Interviewer: The target is a glycosyltransferase family 1 protein from Hymenobacter sp.

Target sequence: MLHFGYYGRLIPEKGIEVLRQLSEDPTVAGIEFHIWGEGEAYQADFFARHPQLRYHGPFAGRSELQAVLSGLDAYLLLSTHPEGLPIALLEVMSTGLPWLATDRGGVADIACDPLATRVIPMTSTYPEIKAAVLALAADIRAGRVSRTAQKALYATTFSSQVLVQRWRETLGLPPATR

Starting minibinder: KINLVPDEELMKKIKSDRKVLRKAAKESLKNMAEFIKRGLDDKEELKEDMYEIFKSVGLEELVDKYLNQ

Modelled complex:
């Protein structure tokens, strides 16, 4: 049994309806779908009507975030509308957890490992999203997705030390000794 | 759109235009502040690094402004 999840604001634009549809699709085998967060449009009565989408409430703080991510096999961000790059994808990446996200601007720029960071068009239909979810699941089960490689790519590509070094280069300063 | 790393075109403008330099510095520090808030980076380590960097161009006050929150 794999565990795929989303955490963040619970608004329609974050693709909550797609997550619900996946969780209730009888042809999506061997994957449990989990959700954390809060939002006016998705409250306790909604989740009581849709128990296959496993609702865990909101959480706060780094230690709770670590517990959430350690229980998942992948993170899903299936937004249906344009918005800025969500920092959550970088949070997830920093732990080595793979993710699948719709391309809502800037996401393709951080999708460095085609196995661990997967991007699909924001115009993707439900069957296309489902196919991408099942393909990610198959690759995780086959051991083709490396969390160690994902974590290393984050550290060398997106950690603030990369930005520190880029500023040093831009301003003509020597590389940091650390 | 998050500007995590200045691209080459922005880097060229930074060297020739102080308004562009100051704006890019603010954006970078705001992004770093968010990383600190999310626990992705160590606050004191980043403050030390960025203070050294921006002191070289007289912008060190921005580090205190954006990374002490």
């Amino acid at each position: 049994m794999l565990h795929f999840g989303y955490y963040g604001r619970l608004i329609p634009e974050k693709g909550i309806e797609v997550l619900r549809q996946l969780s209730e699709d009888p042809t999506v085998a061997g994957i449990e779908f989990h959700i954390w967060g809060e939002g006016e449009a998705y409250q306790a009565d909604f989740f009581a009507r849709h128990p296959q989408l496993r609702y865990h409430g909101p959480f706060a703080g780094r230690s709770e975030l670590q517990a959430v991510l350690s229980g998942l096999d992948a993170y899903l961000l299936l937004s249906t509308h344009p918005e800025g790059l969500p920092i959550a994808l970088l949070e997830v990446m920093s732990t080595g957890l793979p993710w699948l996200a719709t391309d809502r601007g800037g996401v393709a720029d951080i999708a460095c490992d085609p196995l661990a960071t997967r991007v699909i068009p924001m115009t993707s239909t439900y069957p296309e999203i489902k196919a991408a979810v099942l393909a990610l699941a198959a690759d995780i089960r086959a051991g083709r997705v490396s969390r160690t490689a994902q974590k290393a790519l984050y550290a060398t590509t997106f950690s603030s030390q990369v930005l520190v070094q880029r500023w040093r280069e831009t301003l003509g300063l020597p590389p940091a000794t650390r | 759109k998050i500007n995590l790393v200045p691209d080459e075109e922005l880097m060229k403008k930074i060297k020739s235009d102080r308004k562009v330099l100051r704006k890019a510095a603010k954006e970078s520090l705001k992004n770093m502040a968010e990383f600190i808030k999310r626990g992705l980076d160590d606050k004191e380590e980043l403050k030390e690094d960025m203070y050294e960097i921006f002191k070289s161009v007289g912008l060190e006050e921005l580090v205190d402004k954006y990374l002490n929150q």

Designer: The structures are models, so every effect on binding is a prediction rather than a measurement.

Interviewer: Binder helix residues R38 and E52 form salt bridges with target E91 and R168, respectively. Do R38N and E52Q leave predicted binding intact?

Designer: No, they impair it. N38 still touches target I87 and E91, but both bridges disappear. Neutral amides probably cannot replace those charge pairs, though either loss could dominate.

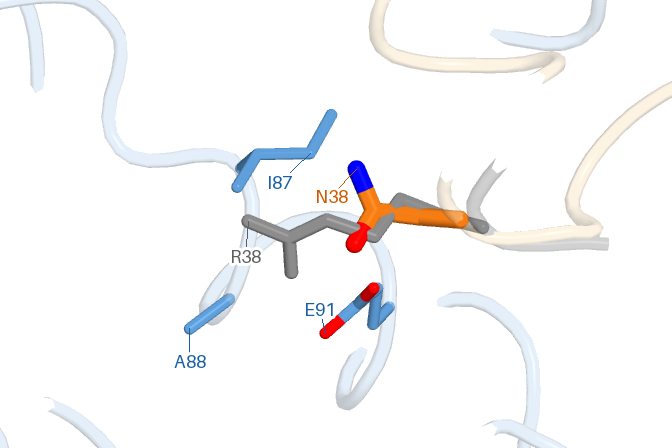
R38N near target I87, A88 and E91, with the old side chain gray, the new one orange and target residues blue. These views use one predicted model apiece and draw its polar contacts as dashes; the discussion ignores those that don't recur across predictions.

Interviewer: Binder loop residue G39 grazes target R62, while helical D49 hydrogen-bonds to target Q161 and touches V164. Would one anticipate weaker predicted binding with G39Y and D49Y?

Designer: Yes, it is predicted to be much weaker, with no reliable placement of the binder. Tyrosine might crowd either site or restrict a loop that needs glycine's flexibility.

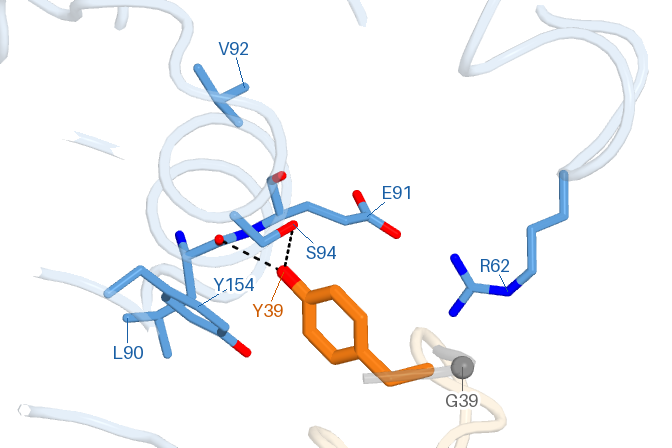
G39Y near target R62, E91 and Y154.

Interviewer: In the binder's second helix, M32 rests against target L163 and E34 brushes I87. Can you tell me whether M32E with E34D improves or worsens predicted binding?

Designer: Neither; it looks neutral. D34 has no steady contact, while E32 still reaches target L163, perhaps through its short hydrocarbon stretch.

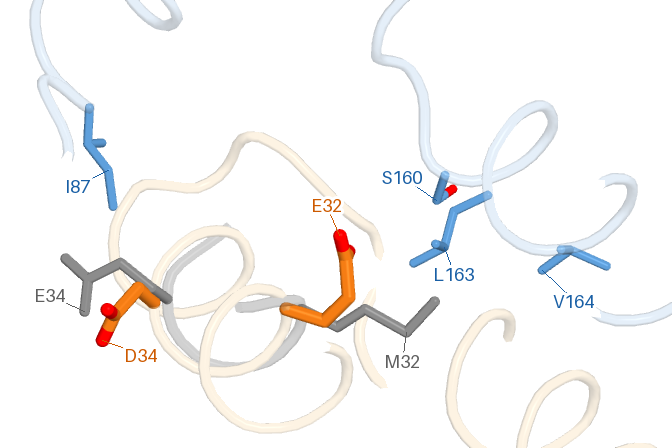
M32E and E34D near target I87 and L163.

Interviewer: Binder P6, I14 and F54 all touch target W167, and P6's backbone hydrogen-bonds to target R166. After P6E, I14V and F54I, does the modeled binder bind more or less avidly?

Designer: Far less avidly, it seems, and its position is uncertain. Adding a charge and shrinking two hydrophobic side chains plausibly disrupts the enclosure around that tryptophan.

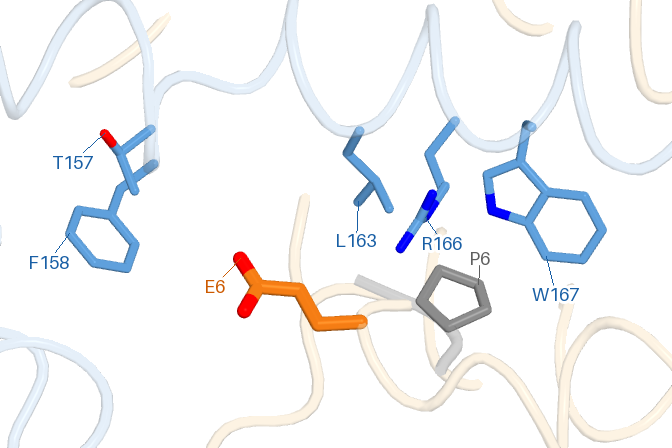
P6E, overlaid on the parent's pose, near target R166 and W167.

Interviewer: Binder loop residue D41 hydrogen-bonds to target S160. Does D41E, with F54P at that same W167 contact, leave predicted binding intact?

Designer: No, it impairs it severely, leaving no dependable pose. Proline removes the aromatic ring and probably distorts the third helix, but the longer acid could also contribute.

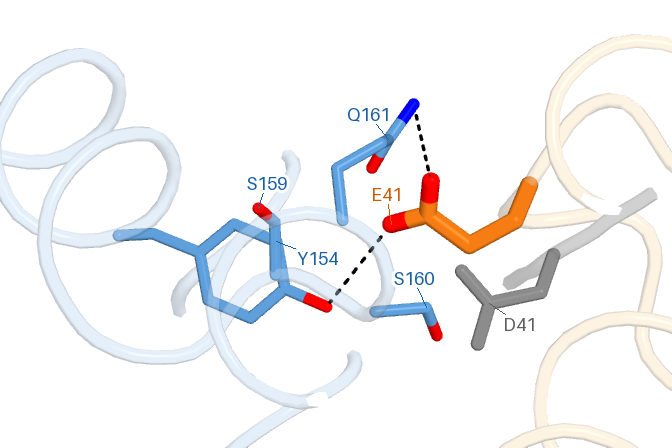
D41E near target S160 and Q161.

Interviewer: Binder I2, in the opening loop, lies against target L85. Would one anticipate weaker predicted binding from I2D with R38K, at the bridge to target E91?

Designer: Yes, weaker binding is predicted, without a trustworthy pose. Aspartate may suit a leucine neighbor poorly, and lysine keeps arginine's charge but not its hydrogen-bonding geometry.

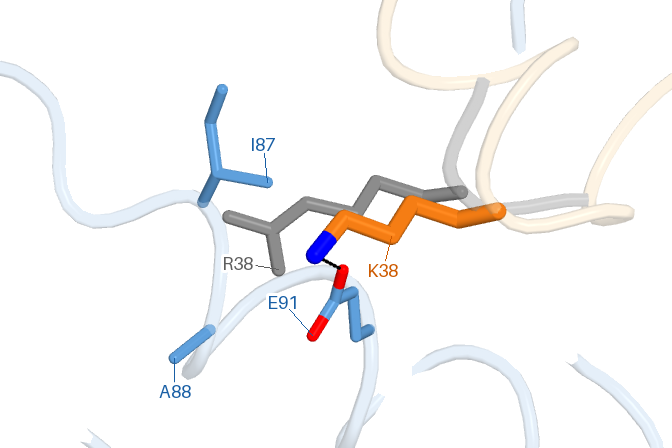
R38K near target I87, A88 and E91.

Interviewer: Can you tell me whether M32Y, at the binder's contact with target L163, improves or worsens predicted binding?

Designer: Neither; it looks neutral. Y32 keeps that contact and also touches and hydrogen-bonds to target W167. Binder K15 loses target T170, which might offset the gain.

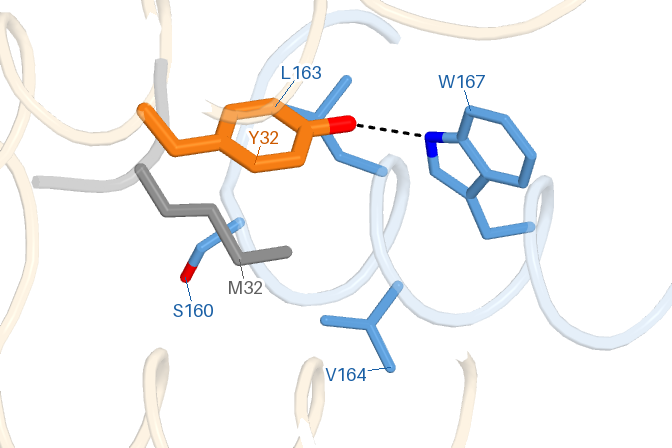
M32Y near target L163 and W167.

Interviewer: Binder A24 touches target W167, L40 touches E91, and S56 touches L173. After A24V, L40Q and S56L, is predicted binding more or less avid?

Designer: Much less avid, it seems, with no clear binding arrangement. The two enlarged helix residues may crowd the interface, or the loop may need its hydrophobic leucine.

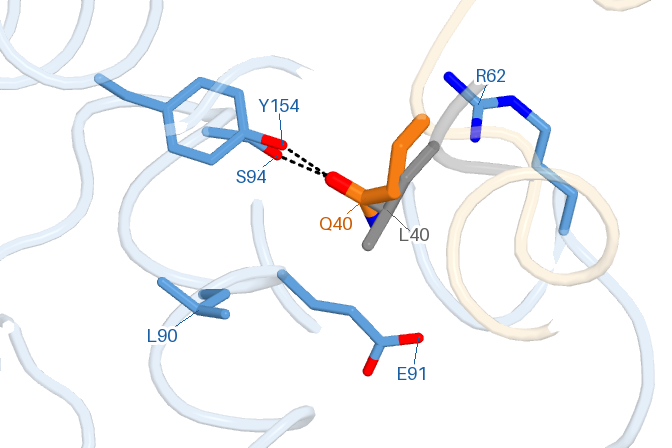
L40Q near target L90, E91 and S94.

Interviewer: Binder K1 only skims target D109. Does K1S leave predicted binding intact?

Designer: Yes, essentially untouched. Serine lightly brushes target G106 and D109, so the terminal lysine probably contributes little. The parent sequence is still the starting one.

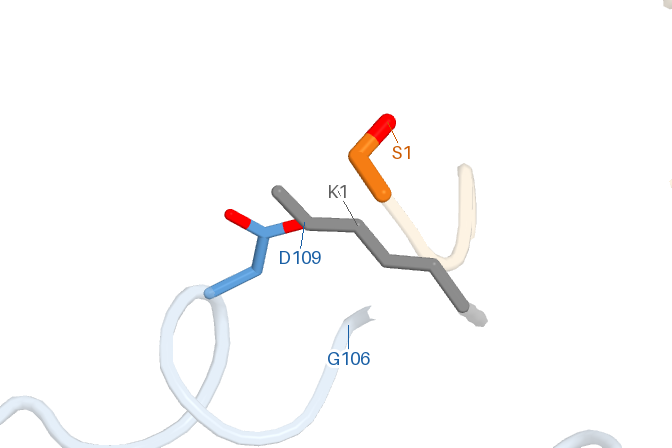
K1S near target G106 and D109, with the old binder overlaid on the new pose.

Interviewer: Binder D41 has its hydrogen bond to target S160, and helical I53 contacts target V164, W167, R168 and L173. Would one anticipate weaker predicted binding with D41M and I53V?

Designer: No; much better binding is predicted, and this becomes the parent sequence. M41 gives up the hydrogen bond but lies against target S160 and L163. V53 loses only V164. Methionine may cover that hydrophobic patch better, and valine may allow closer seating, but their contributions cannot be separated.

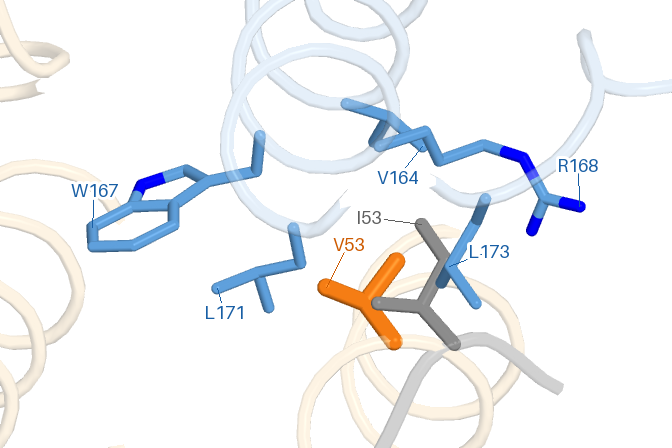
I53V near target V164, W167, R168 and L173.

Interviewer: Binder M32 still touches target L163. Can you tell me whether M32Y improves or worsens predicted binding in this background?

Designer: It improves it, and joins the parent sequence. Tyrosine again adds contact and a hydrogen bond with target W167, while binder V53 loses target L173. Since this mutation was neutral before, its value apparently depends on the changes at 41 and 53, though the contacts don't show why.

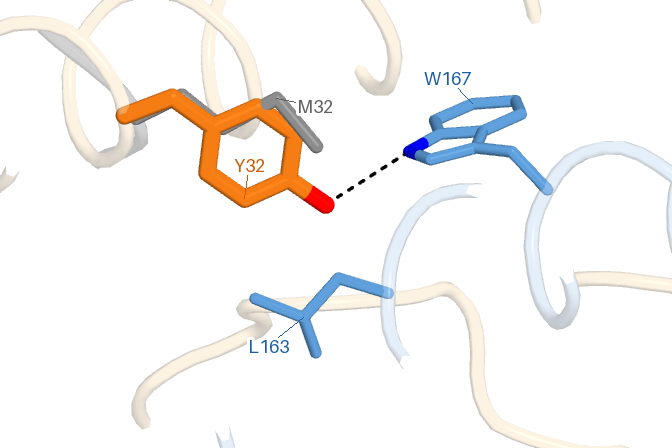
M32Y near target L163 and W167.

Interviewer: Binder I2 now touches target L85, P86 and G106, with a backbone hydrogen bond to D109. M11 touches target T170, and R38 bridges to E91. After I2Y, M11I and R38W, is predicted binding more or less avid?

Designer: Less avid, it seems. Y2 gains a hydrogen bond to target G84's backbone but loses the one to D109, and I11 keeps T170. W38 loses target E91, and binder E48's bridge to target R178 also goes. The lost charge pairs may outweigh the new contacts.

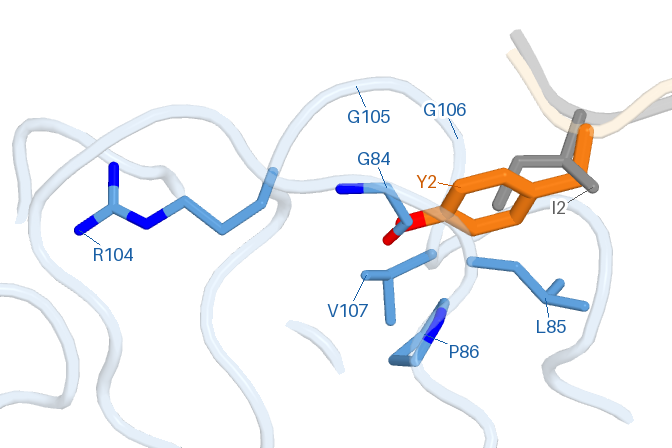
I2Y near target G84, L85, P86 and G106.

Interviewer: Binder E52 pairs with target R168, and F54 sits against target W167 and L171. Do E52M and F54K leave predicted binding intact?

Designer: No, they impair it greatly, and the pose becomes unreliable. Methionine cannot form the salt bridge, and lysine probably puts a charge into hydrophobic surroundings.

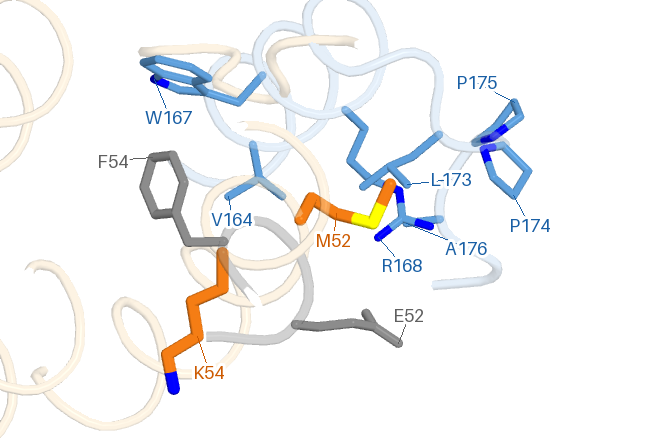
E52M and F54K, overlaid on the parent's pose, near target W167, R168 and L173.

Interviewer: Binder E48, in the third helix, forms a salt bridge with target R178. Would one anticipate weaker predicted binding with E48Y?

Designer: Yes, weaker binding is predicted. Tyrosine touches R178 without pairing with its charge. Binder E52's bridge to target R168 and I2's hydrogen bond to target D109 also disappear. This single mutation suggests the acid helps hold the interface in position.

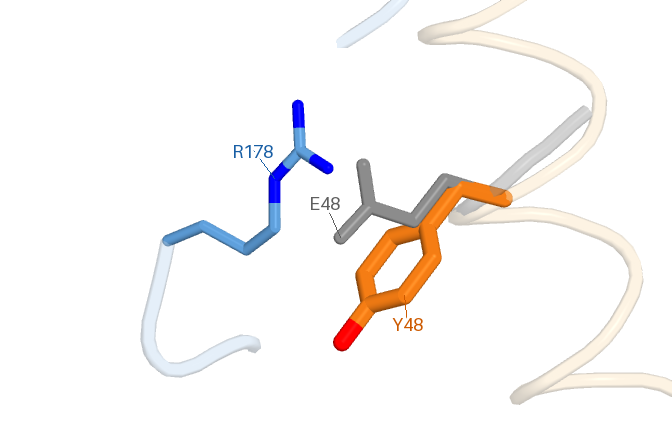
E48Y beside target R178.

Interviewer: Binder M11 touches target T170, F35 touches target I87 and L90, and I36 has no steady contact. Can you tell me whether M11Q, F35M and I36V improve or worsen predicted binding?

Designer: They improve it, and all three enter the parent sequence. Each position keeps its previous partners, or lack of them. The opening loop shifts, with binder N3 and L4 taking over target L85 from I2. Flexible M35 might make room for that, but no mutation can be credited alone.

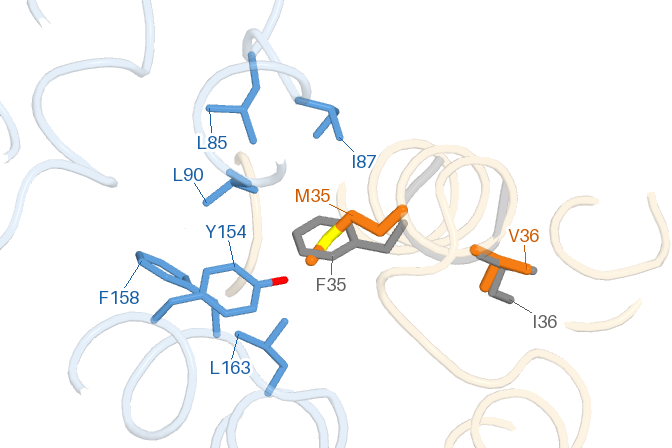
F35M and I36V near target L85, I87 and L90.

Interviewer: Binder K1 remains in glancing contact with target D109. After K1M, is predicted binding more or less avid?

Designer: Apparently neither; it looks unchanged, so the parent sequence stays. Methionine also only grazes D109, consistent with a peripheral position.

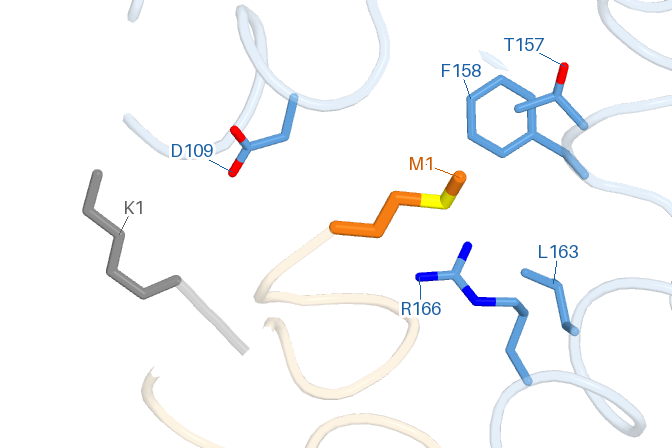
K1M near target D109, with the old binder overlaid on the new pose.

Interviewer: Which design comes out best, and what does this target want?

Designer: The best carries M11Q, M32Y, F35M, I36V, D41M and I53V. It has a confidently modeled interface and is predicted to bind far better than the start.

Final sequence: KINLVPDEELQKKIKSDRKVLRKAAKESLKNYAEMVKRGLMDKEELKEDMYEVFKSVGLEELVDKYLNQ

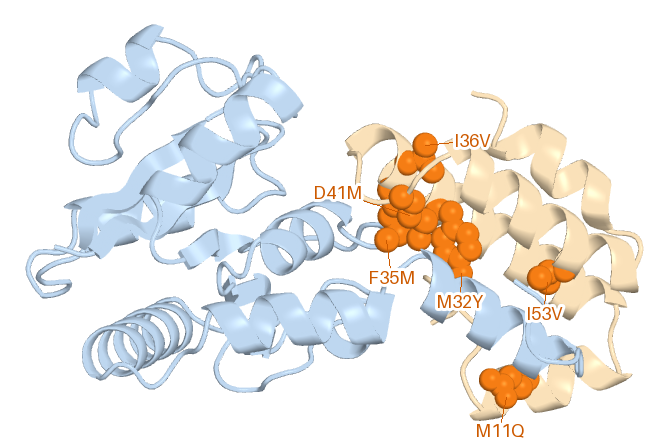
The final complex, with the target pale blue, the binder pale orange and side chains that differ from the start as orange spheres.

Designer: The predictions favor a largely hydrophobic enclosure around target W167, built from binder P6, L21, A24, M50, V53 and F54, with hydrogen bonds from S28 and Y32. Binder M41 and Y32 cover target L163, while L4, M35 and L40 meet target L90. Around these patches, they favor complementary charges: arginine at binder 38 for target E91, and glutamates at 48 and 52 for target R178 and R168. Binder position 1 is tolerant.

They disfavor losing those charge pairs, replacing F54, or adding bulk at binder 24, 39, 49 and 56. Apart from E48Y, however, those warnings come from combined mutations, so the blame on any one position remains uncertain.